# Fitting a nanobody to a thiamine phosphate synthase/TenI domain protein

How can one binder suit a surface that mixes charged side chains, hydrophobic groups and exposed loop backbone? Covering a nonpolar group is generally favorable, but a polar group stripped of water needs a new partner. Our site poses this problem on a thiamine phosphate synthase/TenI domain-containing protein from Verrucomicrobiota.

Target sequence: MSSTLRIAVISSPNFQKGEPKMVTELLENGLDKFHLRKPDHSVARTAEFLDAIPRRMLKKIIIHRTPELLKDYPVGGYHHTARESLKPFRRSRSRSLHKLKELANVEPELSYVFFGPVYHSISKVGHKPKVPLADIRKSLAKLSKNPNRPMVYALGGIRRNKIGYLMDTGFDGVALLGSIWGKPNPVHAFKEFARTFDSHASRLKGGF

Starting nanobody (VHH), 112 residues: EVQLVESGGGLVQAGGSLRLSCVASGILLSNNQLAWYRQPPGNERDWVATIYDDRTDYADSVKGRFTVSRDNAKNTLYLQMNSLEPEDTATYYCWDKWDNIWGQGTLVTVSS

This is the structural model for those sequences.
Amino acid sequence: MSSTLRIAVISSPNFQKGEPKMVTELLENGLDKFHLRKPDHSVARTAEFLDAIPRRMLKKIIIHRTPELLKDYPVGGYHHTARESLKPFRRSRSRSLHKLKELANVEPELSYVFFGPVYHSISKVGHKPKVPLADIRKSLAKLSKNPNRPMVYALGGIRRNKIGYLMDTGFDGVALLGSIWGKPNPVHAFKEFARTFDSHASRLKGGF
Amino acid sequence: EVQLVESGGGLVQAGGSLRLSCVASGILLSNNQLAWYRQPPGNERDWVATIYDDRTDYADSVKGRFTVSRDNAKNTLYLQMNSLEPEDTATYYCWDKWDNIWGQGTLVTVSS
Repeated sequence: MSSTLRIAVISSPNFQKGEPKMVTELLENGLDKFHLRKPDHSVARTAEFLDAIPRRMLKKIIIHRTPELLKDYPVGGYHHTARESLKPFRRSRSRSLHKLKELANVEPELSYVFFGPVYHSISKVGHKPKVPLADIRKSLAKLSKNPNRPMVYALGGIRRNKIGYLMDTGFDGVALLGSIWGKPNPVHAFKEFARTFDSHASRLKGGF
Repeated sequence: EVQLVESGGGLVQAGGSLRLSCVASGILLSNNQLAWYRQPPGNERDWVATIYDDRTDYADSVKGRFTVSRDNAKNTLYLQMNSLEPEDTATYYCWDKWDNIWGQGTLVTVSS
């Protein structure tokens, strides 16, 4: 699998100046799934964002929370919350999962899912418990026995130095937010993650 | 604009072989989950084979006779079908699960 397909990028929760241009650059540099998630903003503002994306790139945009836009924009998919009923849609369908029971019961119709948060926030005090990685490994091993299972992307606190461990755990890729938008150059950050996947793949081939 | 196009179907005698091709345009077949399905006349689509990364899996009815493969440089998915039986008669479809795109199908008819 191409290293750029192992990376999904989720938007910052608020619209920012120059964001459509930056997203377009990410897509031009090999990002295949951009997750547009603006939870506290109107459908109309989300539509304005989509109007600013080159039309040929809309097939790479995944809509969150605004299913009304699916009929008006030729977007590449729809992303469901853990509890949202699976929508009839003719392109990619994805979902966020947070519990091993949800992962064990994942709909086979989904193209991929996000599972997380895998890593805790910086503060551990008052933290929601994370799912133990050993239990995640067992669940992913069971899921991989199904040849038609969705791909599983790790979400939450993902840094480049975790990529090798996450792949060894059985994740198919990573979904990034802060590791992209928290950097001065999001395109450079994206390319660094892709190179990290390339380096991991080369180590496996060269490790005879 | 985005299309998957199957080819290589036709009429073949039982025991014969065919190779199906699925060529993508408008996208790259570089995702990790590609599949072949088939629809016998008057029936539902049945899963045939899946290729995921370097792993392949097959329906029990085709194991040992069919081989799925991928050539990313040619943007093409293949199905090699050997020892064909009349029960293999169907329209064969390729599926890109990553983008949820189906081809239009290619008809395979196996005569006794």

All structures and binding effects described here are computed, and none is measured. Residues are numbered sequentially along each chain, not by an antibody scheme. Each trial makes substitutions in the baseline, the best binder design so far, and is compared with it.

## 1. Positions 57 and 99

We begin with D to L at position 57 and D to F at position 99. Predicted binding is much weaker.

In the baseline, D57 in CDR2 rests against target P147, while D99 in CDR3 forms a salt bridge with target K33, close to the like charge of target D32. Phenylalanine cannot keep that bridge, but the variant has no reliable modelled position, so the cause stays open. The baseline stands.

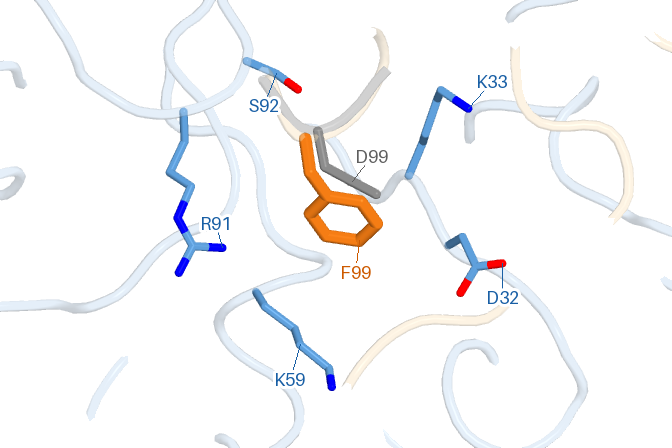
D to F at position 99 near target D32, K33 and R91, with the old side chain gray, the new one orange and target residues blue. Here and below, any dashes link polar atoms that lie close in one sampled model; only those that persist from model to model count as bonds in the text.

## 2. Positions 55 and 100

With R to L at position 55 and N to D at position 100, the design ranks far worse.

Binder R55 normally hydrogen-bonds to the backbone of target S144, and binder N100 to that of target R91. Neither new side chain can donate a hydrogen bond, which may matter, although the model cannot place this variant with confidence.

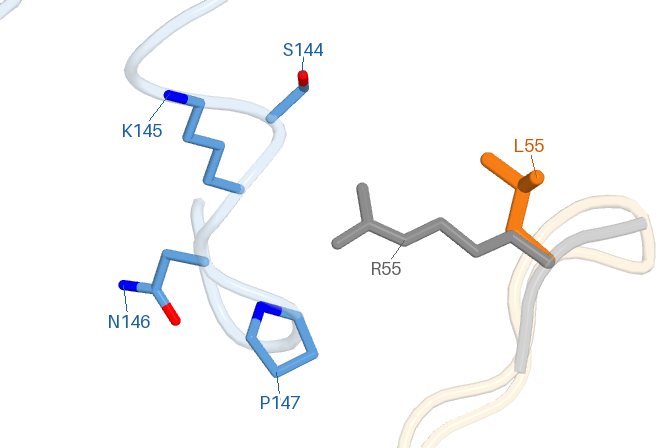
R to L at position 55, overlaid on the baseline pose, near target S144 to P147.

## 3. Positions 26 and 99

Next come G to D at position 26 and D to R at position 99. Together they are predicted to be harmless, with no clear gain.

Binder G26, in CDR1, has a backbone hydrogen bond to target K59, which D26 only grazes. R99 switches the salt bridge from target K33 to target D32. With opposite charges side by side, this patch seems to accept either sign. Neither substitution is kept.

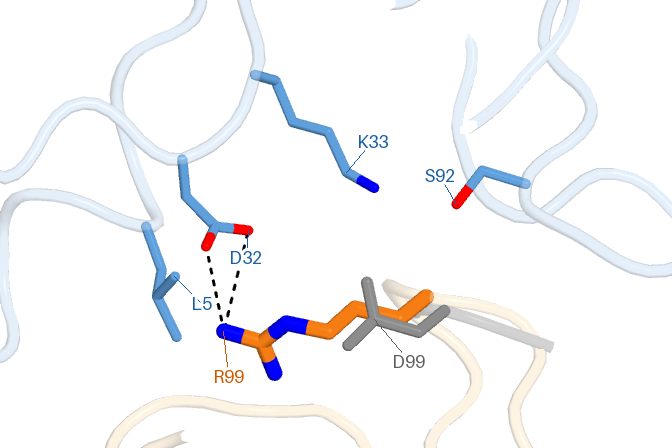
D to R at position 99, with target L5, D32, K33 and S92.

## 4. Positions 33 and 99

This trial pairs Q to H at position 33 with D to W at position 99, and the modelled interaction gets weaker.

H33 in CDR1 preserves glutamine's hydrogen bond to the backbone of target P147. W99 lies against target D32 and K33 without a salt bridge, and binder W98 trades its hydrogen bond to D32 for a backbone bond to K33. Covering charges with a bulky ring may be the cost.

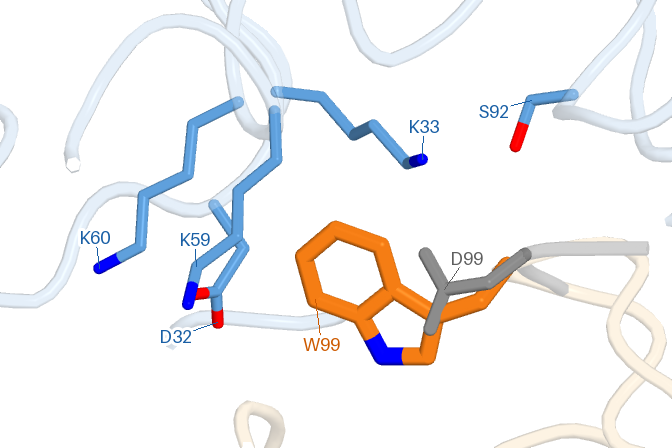
D to W at position 99, with target D32, K33, K59 and K60.

## 5. Positions 53 and 57

After D to E at position 53 and D to A at position 57, predicted binding is stronger.

E53 in CDR2 retains the salt bridge to target R6 and the contact with target M1, but loses the hydrogen bond to M1's backbone. A57 still touches target P147, whose nonpolar ring may prefer a methyl group to a carboxylate. Elsewhere, binder N31 gains a hydrogen bond to the backbone of target S2, and binder I101 meets target R91. Neither substitution can be credited alone, and both enter the baseline.

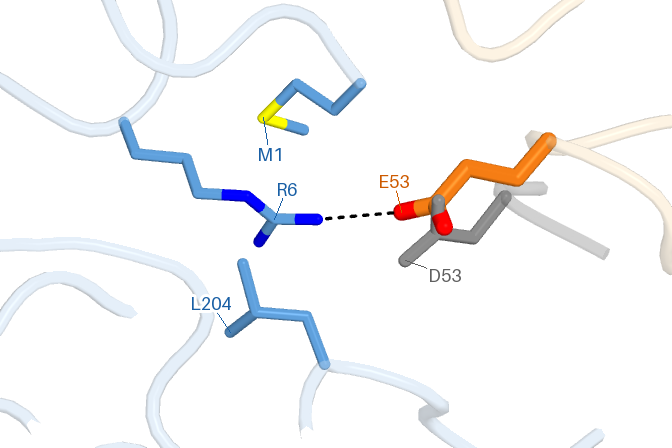
D to E at position 53, with target M1, R6 and L204.

## 6. Positions 52 and 100

Here Y to L at position 52 accompanies N to D at position 100. The predicted effect is strongly negative.

In the baseline, Y52 in CDR2 touches target M1, M151 and F208 and hydrogen-bonds to target D172. Binder N100 bonds to the backbone of target F89 and R91. Both substitutions remove donors, but without a dependable pose we cannot tell which loss matters.

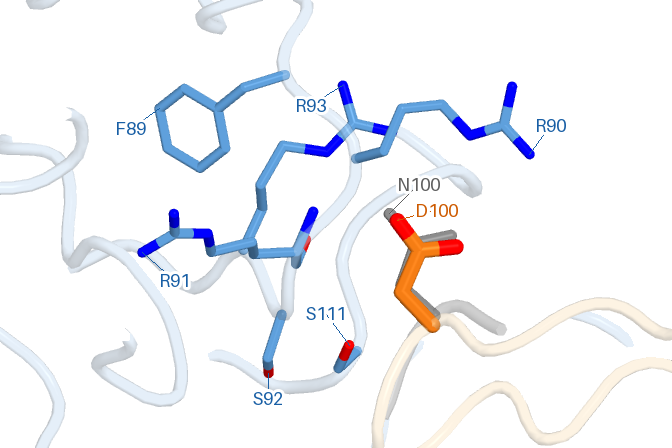
N to D at position 100, with target F89 to R93.

## 7. Positions 52 and 55

Combining Y to L at position 52 with R to A at position 55 leaves predicted binding about the same.

L52 keeps contact with target M151 and F208 but loses M1 and D172. A55 also touches F208, giving up arginine's hydrogen bond to the backbone of target G206. Since leucine is tolerated here, suspicion for trial 6 falls on binder D100. The baseline is unchanged.

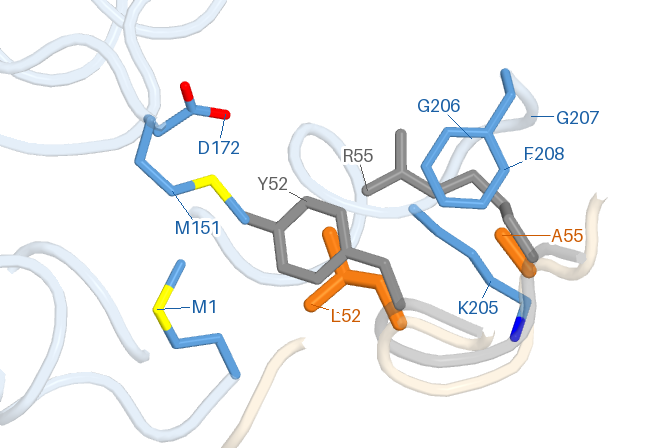
Y to L at position 52 and R to A at position 55, with target M151, D172, G206 and F208.

## 8. Positions 57 and 100

The pair A to Q at position 57 and N to G at position 100 is predicted to be harmful.

Q57 sits against target P147, as alanine does. G100 loses asparagine's hydrogen bonds to the backbone of target F89 and R91 and scarcely reaches that loop, making it the likelier cause.

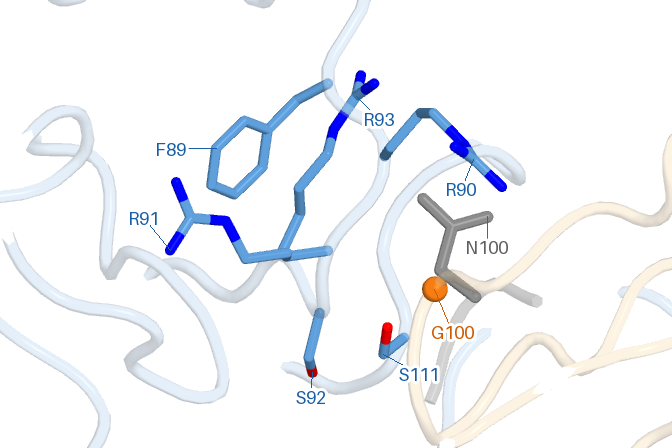
N to G at position 100, with target F89 to R93.

## 9. Positions 97 and 99

Within CDR3, K to L at position 97 and D to S at position 99 give a design that ranks far worse.

Baseline K97 hydrogen-bonds to the backbone of target P108, L110 and N148, and D99 at this stage pairs with target K33 and R91. Lysine's ammonium group suits backbone carbonyls in a way leucine cannot. That is a plausible explanation, though the variant's placement is too uncertain to check it.

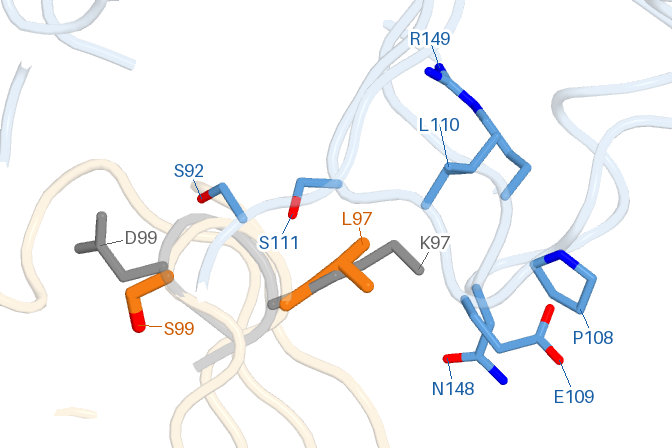
K to L at position 97 and D to S at position 99, overlaid on the baseline pose, with target P108, L110, S111 and N148.

## 10. Positions 98 and 99

Also in CDR3, we have W to I at position 98 and D to Q at position 99. The modelled interaction gets much stronger.

W98 spans target L5, K33, Y112, M151 and Y153 and hydrogen-bonds to D32. With the substitutions the binder shifts: I98 settles against target M1, L5 and M151, and Q99 against L5. Binder Q33, T50 and Y52 gain packing with target M151, N148 and P147, respectively, although Y52 loses its bond to target D172 and binder N31 leaves target S2.

A compact hydrophobic residue with a neutral neighbor may let the whole binder seat better. The gain belongs to the pair, and both are carried forward.

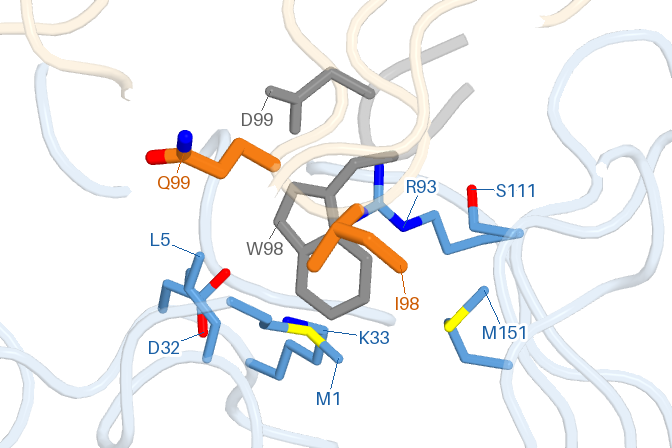
W to I at position 98 and D to Q at position 99, with target M1, L5, D32, K33 and M151.

## 11. Positions 32 and 52

With N to L at position 32 and Y to L at position 52, predicted binding is much weaker.

N32 in CDR1 has no lasting target contact, while baseline Y52 now lies against target P147 and M151. The variant yields no trustworthy pose. Given trial 7, either tyrosine matters more after the shift, or N32 may support the shape of its own loop.

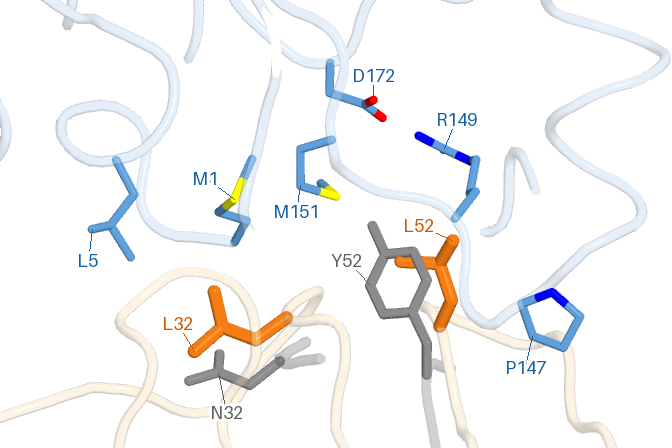
N to L at position 32 and Y to L at position 52, with target M1, P147 and M151.

## 12. Positions 55 and 100

The substitutions are R to A at position 55 and N to D at position 100, and their predicted effect is negative.

A55 preserves the contact with target P147. Baseline N100 now hydrogen-bonds to target R93 and the backbone of target G76, whereas D100 forms a salt bridge with R93 and loses G76. Binder I98 also leaves target L5, and binder Q33 leaves target M151. The new charge pair apparently fails to repay these losses.

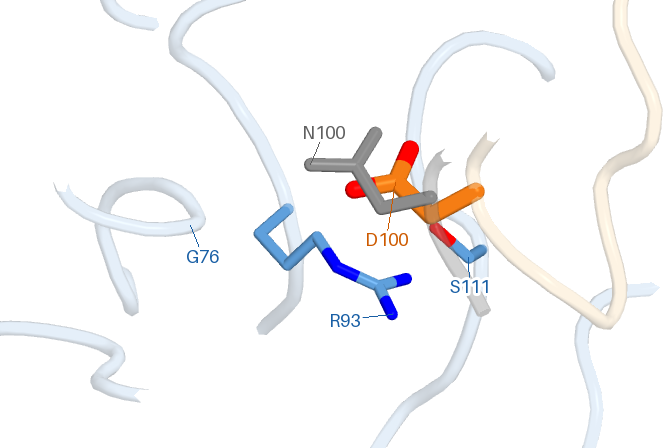
N to D at position 100, with target G76, R93 and S111.

## 13. Positions 32 and 100

When N to L at position 32 joins N to D at position 100, the design ranks far worse.

D100 again exchanges the bond to target G76 for a bridge to target R93, and binder I98 again loses target L5. Neither residue at position 32 engages the target consistently, so its contacts do not explain the deeper drop. An indirect role for N32 would fit trial 11 as well.

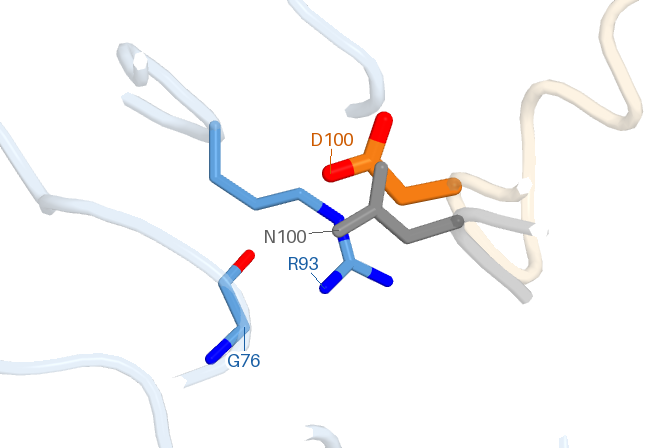
N to D at position 100, with target G76 and R93.

## 14. Positions 52 and 55

Making Y to H at position 52 and R to H at position 55 is predicted to be very harmful.

Both histidines keep contact with target P147, but binder positions 52 and 33 lose target M151, and I98 loses target L5. The smaller, more polar ring at position 52 may cover this hydrophobic surface poorly, though H55 could contribute.

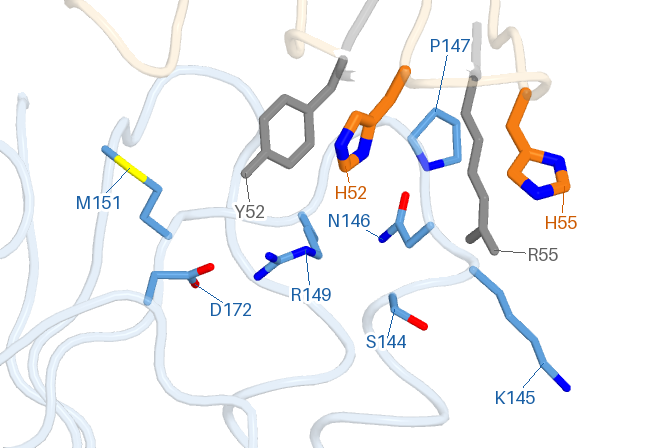
Y to H at position 52 and R to H at position 55, with target P147, M151 and D172.

## 15. Positions 55 and 95

For R to A at position 55 with W to K at position 95, the predicted effect is positive.

A55 touches target P147, just as arginine does. W95 in CDR3 only brushes target E109 and S111, and K95 finds no regular partner. These contacts do not explain the gain. Both substitutions are kept.

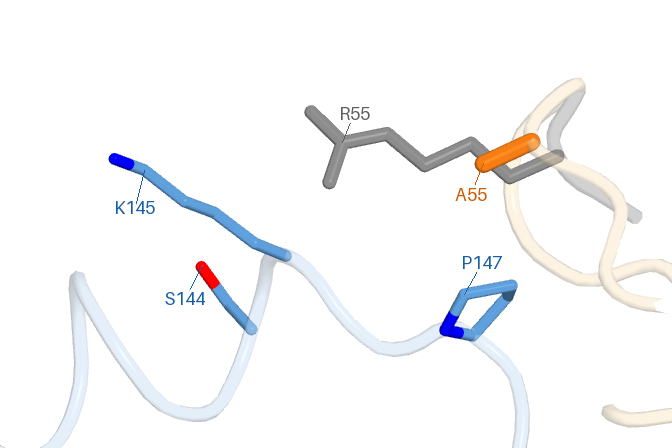
R to A at position 55, with target S144, K145 and P147.

## What this target wants from a binder

The design from trial 15 is the best overall, ranking far better than the start, with a confidently predicted interface. It carries E53, A55, A57, K95, I98 and Q99.

Final sequence: EVQLVESGGGLVQAGGSLRLSCVASGILLSNNQLAWYRQPPGNERDWVATIYEDATAYADSVKGRFTVSRDNAKNTLYLQMNSLEPEDTATYYCKDKIQNIWGQGTLVTVSS

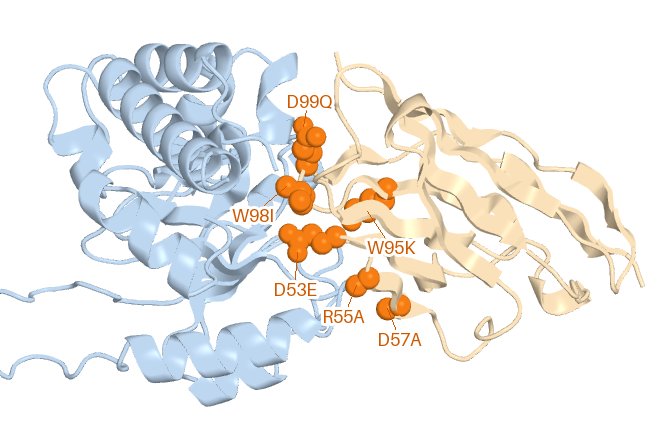
The final complex, with the target pale blue, the binder pale orange and side chains that differ from the start as orange spheres.

The predictions favor covering the target's hydrophobic M1, L5 and M151. A compact, branched I98 and a neutral Q99 serve together at L5, with I98 also reaching M1, while binder Q33 and the aromatic Y52 cover M151.

Along target P147 to R149, they favor close packing and hydrogen-bond donors. Binder Y52 and the small A55 and A57 meet the proline, framework W47 rests on N148, and binder Q33, T50 and K97 supply hydrogen bonds. Elsewhere, binder N31 pairs backbone to backbone with target M1, framework E44 forms a salt bridge with target R90, and the neutral amide of binder N100 lies against target R93.

The predictions most consistently disfavor aspartate at position 100, even when it makes a salt bridge. Designs with glycine there, aromatics at 99, leucine at 32 or 97, leucine or glutamine at 57, or histidines at 52 and 55 also rank worse. Because every trial changes two residues, these preferences are firmer for the combinations than for any single side chain.